# Designing a minibinder against peptide deformylase

How can a small protein grip a surface rich in charged and polar groups that water already satisfies? This site on bacterial peptide deformylase consists of strands and adjoining loops, with several glutamates set among nonpolar side chains. The binder is a 72-residue miniprotein. Every structure and every effect on binding described here comes from computation, not experiment.

Target sequence: MIETVPIIQLGNPILRQKAVWVEDIHGEHIQKLIDDLIATVSQANGVGIAAPQVAESYRLFIVASRPNSRYPDAPEMEPTAMINPKIIAHSTEVVKGWEGCLSIPGIRGLVPRYQEIEIEYTDRNCQIQKQELSDFIARIFQHEYDHLEGKVFLDRVESTYELMTETEYQKQI

Starting binder: SEALLAAIEQQRREVRENPGAPRLNRQRERAIDRVADVLDDPEAAMRVVDEFAKHMPGAEVVVSLRRGVEAQ

Co-folded model of the target and the binder:
């Protein structure tokens, strides 16, 4: 019933589409997609995944920060589905941090993100949630939000000198 | 400009009571203080609100201050 699903990679035109609003949140398709995304990101040792990355062009992603081999210092949280999300405020402060993407295997980039954001989203039970995020979880949110706009982290890296392979990255942590 | 003053006082209280995002709170305080500096000039106050709305369009501080100015 719950299945991991294939992740599409950069070059697939779906990753460059603007995702569509989710209308039927309680529907079987959306609820199954949420469960499958949570299973997929967990199996991949990811900290987030957006529906477009599994070829479902919906405004929906999972934020699932937890310590793992790819992100040993990640703060822990329950995997959370964020539907029709919005960034309603952000700090002027920007911090650079290393990011990777399941759709861009083998590459990490140093990406500027807002250090603090105020967000709004609908949860899987169709309840509006509003909260402030900071640091790594704010970074995950902004990364996944970009996927809903057809953007990938490489679009925000400021120089090719701020890229490295996963192999070289792992030597440094 | 009782409505705007009330909005300013309410938003200062909200910032004090919610300390968890210090950088956003400094931006909120800056917006509140700059609107307060032009309390008696609704056109100037709205220009300040619009300036901060560029970075905080859905934030309660912006929504509340805008409503206060519009009630003048």

Each variant is made from the incumbent, the best design so far, and compared with it. All mutations are in the binder.

## p.Gly58Tyr

Does p.Gly58Tyr raise, lower or preserve predicted binding?

Result: Lowers it sharply. In the starting binder, loop residue Gly58 forms a backbone-to-backbone hydrogen bond with target Ile88. With tyrosine, no reliable complex emerges, so this loop may not accommodate the ring in its present surroundings.

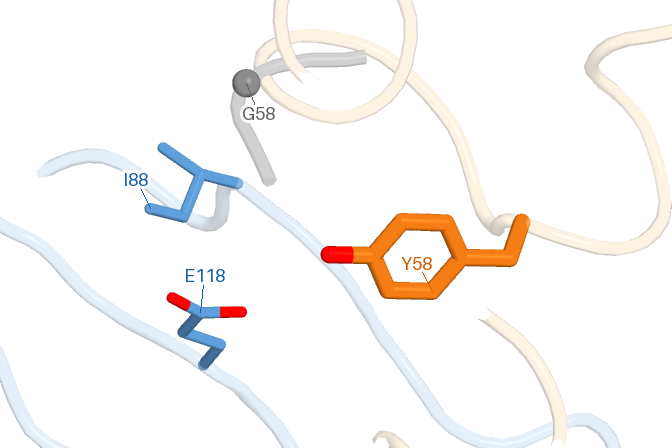
Close-up of p.Gly58Tyr overlaid on the earlier pose, with the old residue gray, the new side chain orange and target Ile88 and Glu118 blue. Here and below, any dashes link polar atoms that lie close in one sampled model; some don't hold up in repeat predictions, and the text doesn't count them.

## p.Ala21Lys

What does p.Ala21Lys do to predicted affinity?

Result: Lowers it greatly. Binder Ala21, in a loop, rests against target Glu132. Lysine looks like a natural partner for that glutamate, yet the variant cannot be placed with confidence. Opposite charge alone is apparently not enough here.

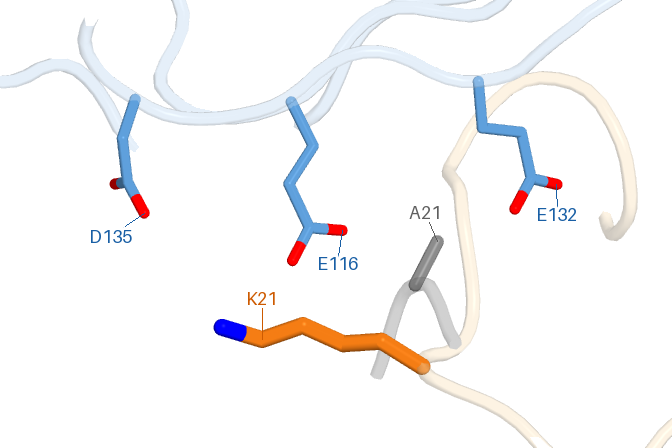
The p.Ala21Lys variant overlaid on the earlier pose, with target Glu116, Glu132 and Asp135.

## p.Ala59Ile

Would p.Ala59Ile be expected to give a better binder?

Result: No, a much worse one. Binder loop residue Ala59 only grazes target Ile88, Ala89 and Glu118. Isoleucine leaves the binding mode uncertain, perhaps because a side chain that branches at its beta carbon, next to the backbone, restricts the loop's shape.

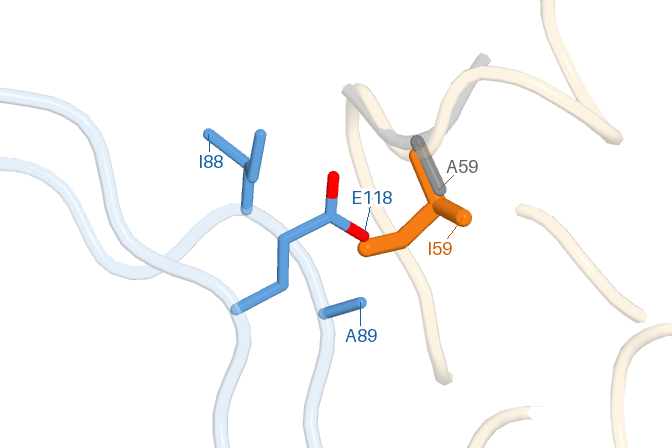
The p.Ala59Ile variant overlaid on the earlier pose, with target Ile88, Ala89 and Glu118.

## p.Arg23Asn/p.Gln27Leu

Does p.Arg23Asn/p.Gln27Leu raise, lower or preserve modelled binding?

Result: Raises it, and both mutations are carried forward. They lie in the binder's second helix. Asn23 gives up arginine's salt bridge to target Glu116 for a hydrogen bond, while keeping the backbone hydrogen bond to that residue, the hydrogen bond to Gln115 and packing against Glu93 and Glu116.

Binder Gln27 hydrogen-bonds to the backbone of target His90 and Thr92 and touches Ser91, whereas Leu27 simply leans on Thr92. Nearby, binder Ala21 shifts its packing from target Glu132 to Glu116 and gains a backbone hydrogen bond to Glu132. The shorter asparagine may let this segment settle more snugly, but neither mutation can be credited alone.

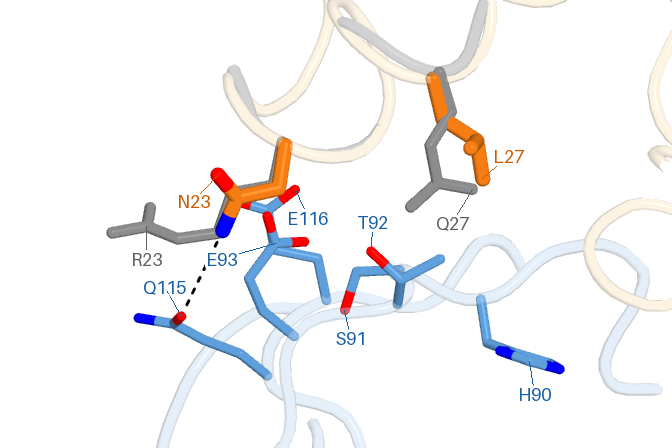
Close-up of p.Arg23Asn/p.Gln27Leu with target His90, Ser91, Thr92, Glu93, Gln115 and Glu116.

## p.Ala21Lys/p.His55Tyr

What does p.Ala21Lys/p.His55Tyr do to computed affinity?

Result: Lowers it steeply. In the incumbent, His55 of the third helix pairs its backbone with that of target His90 and lies against His90 and Thr92. The variant has no dependable pose. Since lysine at binder position 21 is harmful alone in the starting design, tyrosine need not be responsible.

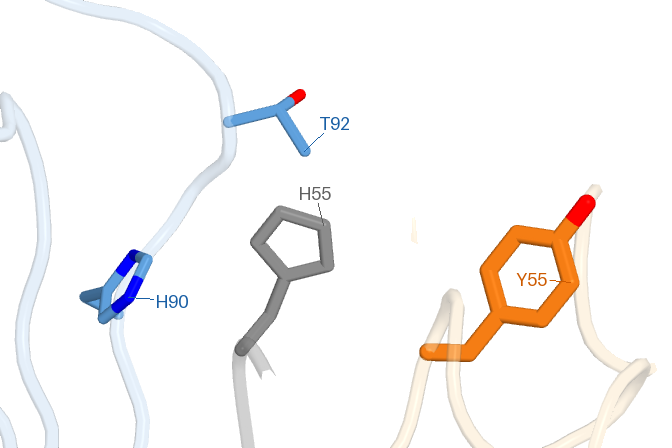
The p.His55Tyr mutation overlaid on the earlier pose, with target His90 and Thr92.

## p.Ala21Leu

Would ordering p.Ala21Leu give a better predicted binder?

Result: Yes, a better one, which becomes the incumbent. Like alanine, Leu21 touches target Glu116 and makes a backbone hydrogen bond to Glu132, but it also packs against Glu132 and Leu133. The gain probably comes from burying more nonpolar surface, which even glutamates offer along their carbon stems.

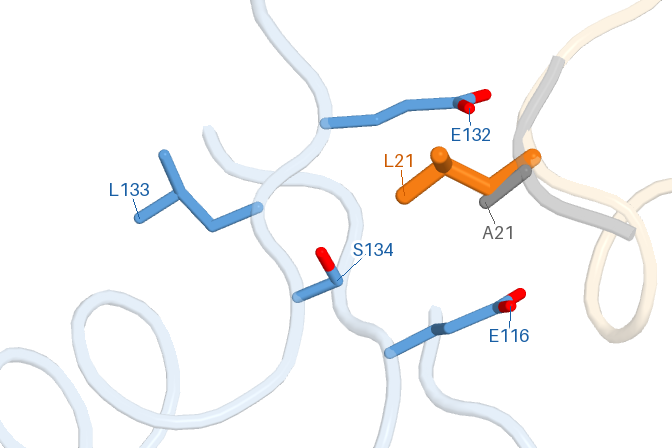
Close-up of p.Ala21Leu with target Glu116, Glu132, Leu133 and Ser134.

## p.Leu21Arg/p.His55Leu

Does p.Leu21Arg/p.His55Leu raise, lower or preserve predicted binding?

Result: Lowers it greatly, with no trustworthy pose. Arginine puts a charge where binder Leu21 meets target Leu133, and the second mutation removes the ring lying against target His90 and Thr92. Either could be responsible, although arginine echoes the earlier result with lysine.

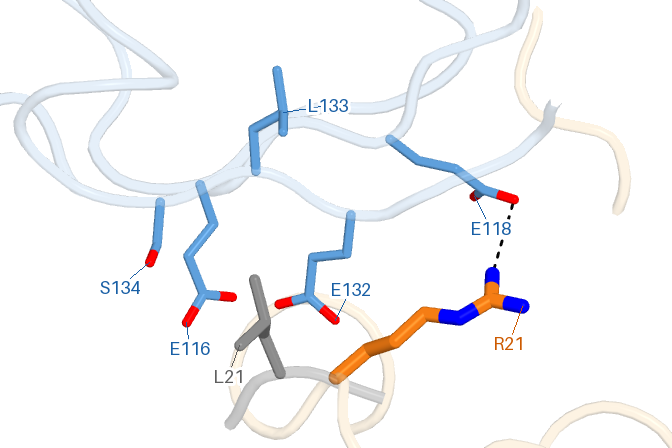
Close-up of p.Leu21Arg with target Glu116, Glu118, Glu132, Leu133 and Ser134.

## p.Leu24Asn/p.Arg28Tyr

What does p.Leu24Asn/p.Arg28Tyr do to modelled affinity?

Result: Lowers it sharply. From the binder's second helix, Leu24 nestles among target Ala89, His90, Glu116, Ile117 and Glu132, while Arg28 forms salt bridges with target Glu118 and Glu132. The variant cannot be reliably placed, plausibly because it makes a central nonpolar contact polar and removes a complementary charge at once.

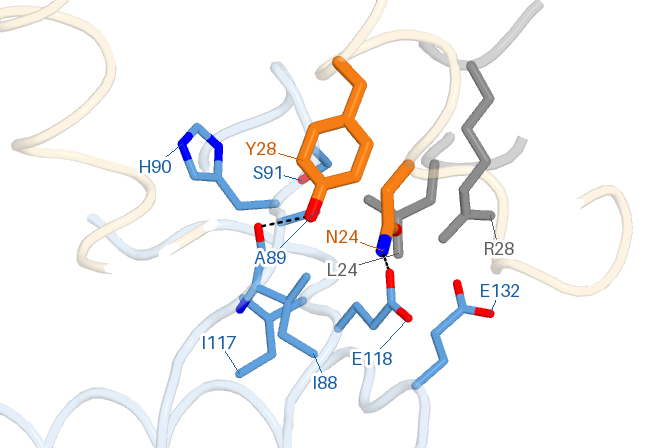
Close-up of p.Leu24Asn/p.Arg28Tyr with target Ala89, His90, Ile117, Glu118 and Glu132.

## p.Arg28Gly/p.His55Met

Would p.Arg28Gly/p.His55Met be expected to give a better binder?

Result: No, a far worse one. Gly28 loses arginine's salt bridges and makes no lasting contact. Met55 keeps the backbone bond and packing with target His90 but loses Thr92, and binder Ala59 loses the backbone bond it makes to target Ile88 in the incumbent. Lost charge pairing is a likely contributor, and glycine may loosen the helix, but the mutations are not tested separately.

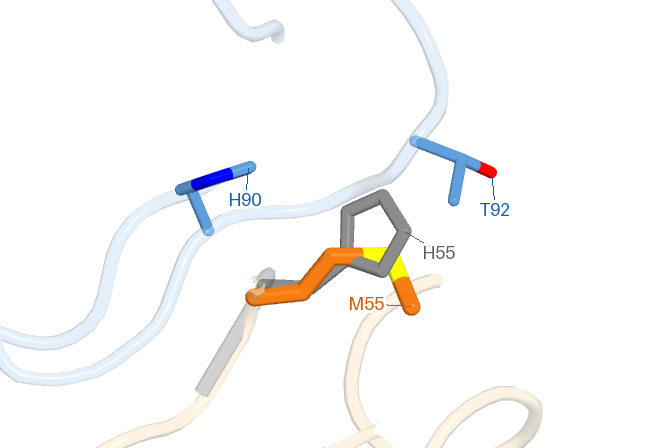
Close-up of p.His55Met with target His90 and Thr92.

## p.Lys54Arg/p.Ala59Thr

Does p.Lys54Arg/p.Ala59Thr raise, lower or preserve computed binding?

Result: Lowers it greatly. Binder position 54, in the third helix, only brushes target His90 with either side chain. Thr59 loses alanine's backbone hydrogen bond to target Ile88 and scarcely reaches Ile88, Ala89 and Glu118. Threonine is beta-branched like isoleucine, which suggests a shared problem of shape, though Arg54 may contribute.

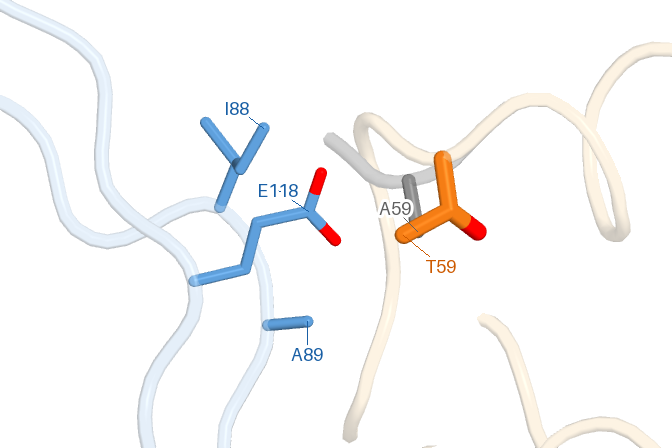
Close-up of p.Ala59Thr with target Ile88, Ala89 and Glu118.

## p.Leu21Phe/p.Leu24Ile

What does p.Leu21Phe/p.Leu24Ile do to predicted affinity?

Result: Lowers it steeply. The two binder leucines both press against target Glu116 and Glu132, and their replacements yield no convincing complex. Both new residues are hydrophobic, so shape seems to matter at one position or both: phenylalanine is bulkier, and isoleucine branches closer to the backbone.

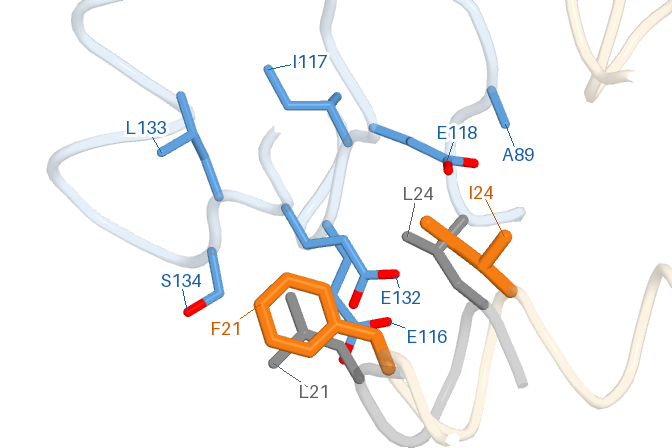
Close-up of p.Leu21Phe/p.Leu24Ile with target Ala89, Glu116, Ile117, Glu132 and Leu133.

## p.His55Trp/p.Ala59Val

Would ordering p.His55Trp/p.Ala59Val give a better predicted binder?

Result: No, a much worse one, with an uncertain pose. The incumbent's His55 and Ala59 bond to the backbone of target His90 and Ile88, respectively. Tryptophan's bulk could disturb this pairing, as could another beta-branched residue at position 59.

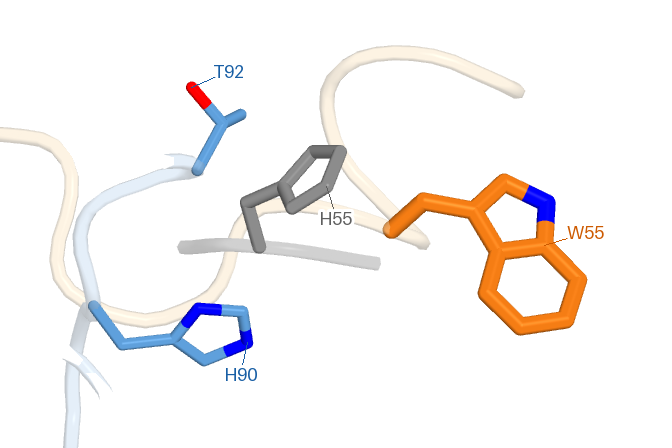
The p.His55Trp mutation overlaid on the earlier pose, with target His90 and Thr92.

## p.Gly58Tyr/p.Ala59Ser

Does p.Gly58Tyr/p.Ala59Ser raise, lower or preserve modelled binding?

Result: Raises it, and both mutations join the incumbent. Tyr58 keeps the backbone bond to target Ile88 and adds packing against Lys86 and Ile88. Ser59 gives up its own backbone bond and only grazes target Ile88, so that bond appears dispensable.

The same tyrosine fares very poorly in the starting design. Serine may let the loop accommodate it, or the mutations adopted in between may change how the binder sits. The contacts do not settle which.

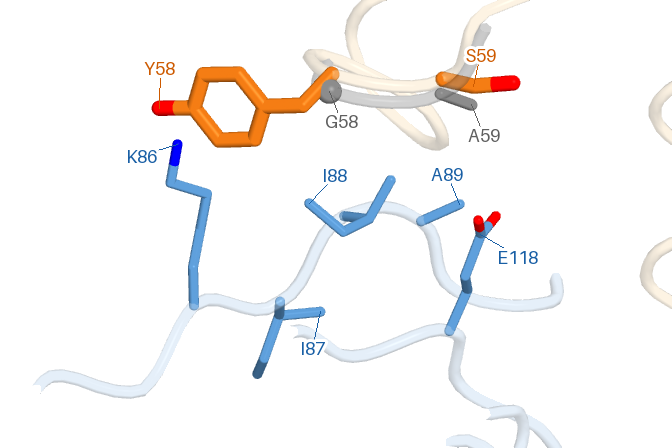
Close-up of p.Gly58Tyr/p.Ala59Ser with target Lys86, Ile87, Ile88, Ala89 and Glu118.

## p.Leu21Lys/p.Leu24Asn

What does p.Leu21Lys/p.Leu24Asn do to computed affinity?

Result: Lowers it sharply. Together, the incumbent's two leucines cover target Ala89, Ile117, Leu133 and the neighbouring glutamates. With lysine and asparagine, no credible binding mode remains, probably because polar groups are costly to strip of water on this patch.

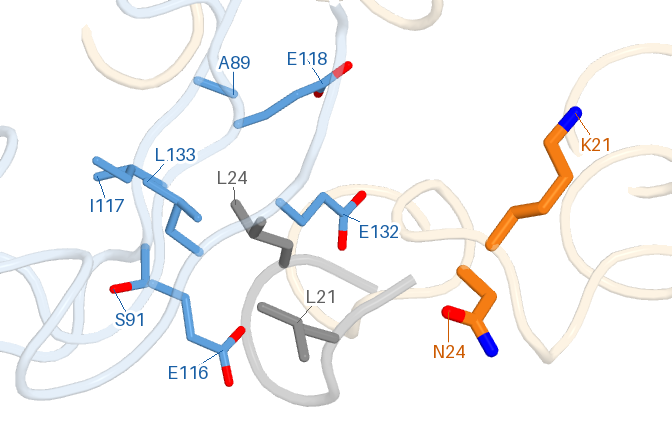
The p.Leu21Lys/p.Leu24Asn variant overlaid on the earlier pose, with target Ala89, Glu116, Ile117, Glu132 and Leu133.

## p.Phe52Tyr/p.Tyr58Gly

Would p.Phe52Tyr/p.Tyr58Gly be expected to give a better binder?

Result: No, a worse one. Binder position 52, in the third helix, makes no persistent target contact with either ring. Gly58 retains the backbone bond to target Ile88 but loses the packing against Lys86 and Ile88. That loss is the likelier cause, although Tyr52 could affect the binder's own fold.

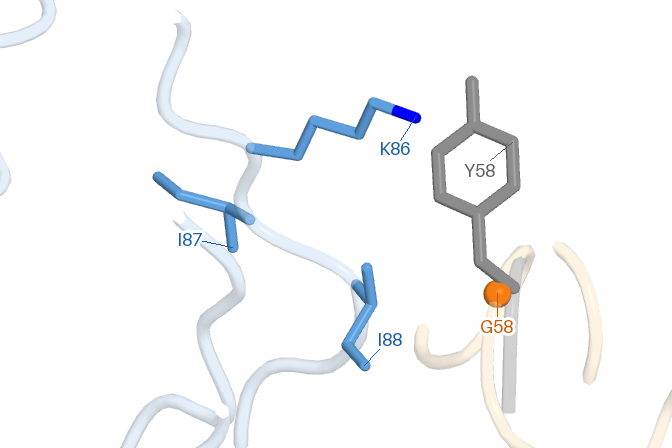
Close-up of p.Tyr58Gly with target Lys86, Ile87 and Ile88.

## p.Leu21Asn/p.Asn23Glu

Does p.Leu21Asn/p.Asn23Glu raise, lower or preserve predicted binding?

Result: Lowers it greatly, leaving the pose unresolved. Binder Asn23 sits against target Glu93 and Glu116, where another glutamate would probably be repelled. Asn21 also replaces the nonpolar partner of target Leu133 with an amide, so both mutations may contribute.

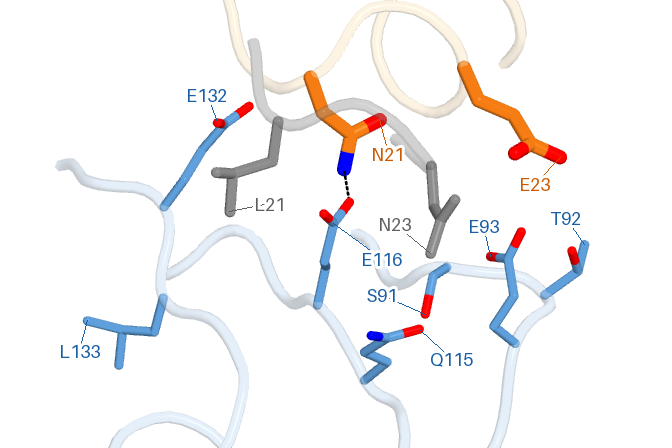
Close-up of p.Leu21Asn/p.Asn23Glu with target Glu93, Gln115, Glu116, Glu132 and Leu133.

## p.Leu21Val/p.Asn23Lys

What does p.Leu21Val/p.Asn23Lys do to modelled affinity?

Result: Lowers it steeply, with no reliable complex. Valine may fit less well than leucine against target Leu133 and Ser134, and lysine may not reproduce asparagine's hydrogen bond to target Gln115. Positive charge alone is an unlikely explanation, since the starting binder docks with Arg23.

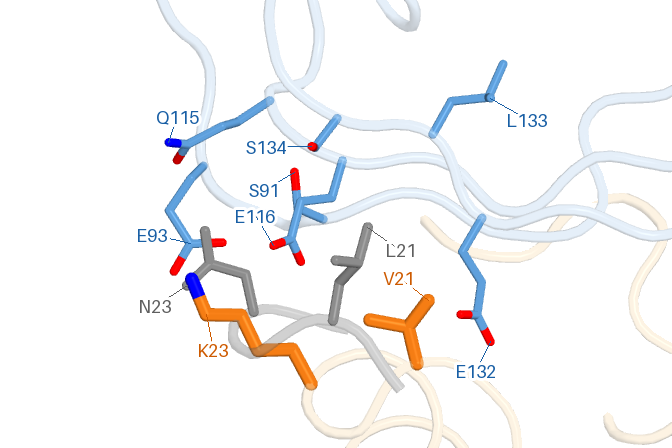
Close-up of p.Leu21Val/p.Asn23Lys with target Glu93, Gln115, Glu116, Leu133 and Ser134.

## p.Tyr58Met

Would ordering p.Tyr58Met give a better predicted binder?

Result: No, a roughly equivalent one, so the incumbent keeps tyrosine. Met58 reproduces both the packing against target Lys86 and Ile88 and the backbone bond to Ile88. This suggests that the position needs nonpolar surface but no aromatic ring or hydroxyl.

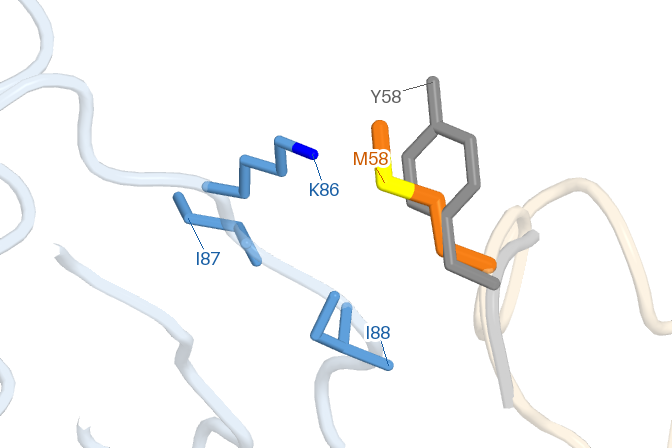
Close-up of p.Tyr58Met with target Lys86, Ile87 and Ile88.

## The resulting design

The best design overall carries p.Ala21Leu/p.Arg23Asn/p.Gln27Leu/p.Gly58Tyr/p.Ala59Ser. It is predicted to bind far better than the starting design, and its interface is modelled with confidence.

Final binder: SEALLAAIEQQRREVRENPGLPNLNRLRERAIDRVADVLDDPEAAMRVVDEFAKHMPYSEVVVSLRRGVEAQ

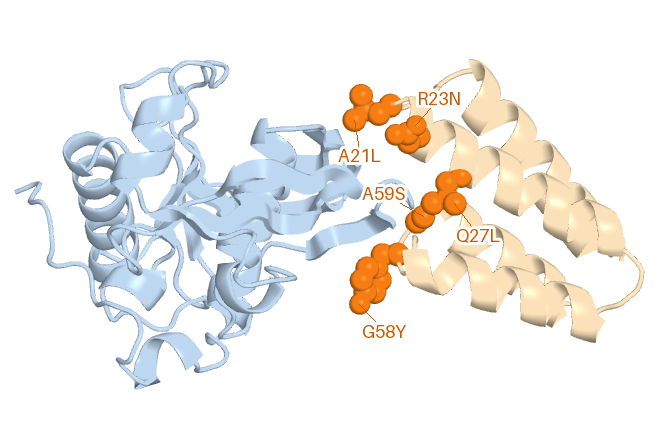
The whole final complex, with the target pale blue, the binder pale orange and side chains that differ from the start as orange spheres.

## What this target wants from a binder

The predictions favor leucines at binder positions 21 and 24, covering target Ala89, Ile117, Leu133 and the adjacent glutamates. Beside them, they favor a compact neutral amide at position 23, hydrogen-bonded to target Gln115 and adopted together with binder Leu27, and an arginine at 28 that pairs with target Glu118 and Glu132.

A second group of binder residues holds the target strand from Lys86 to His90. Binder His55 and Tyr58 supply backbone hydrogen bonds, while Met56 rests on target Ala89. With a small serine at position 59, tyrosine and methionine serve about equally at 58.

The predictions argue against lysine at binder position 21, despite the acidic surroundings, and against beta-branched residues at 59, most directly isoleucine. On the weaker evidence of paired mutations, they also discourage other replacements for either leucine, glutamate or lysine at 23, and the loss of Arg28 or His55.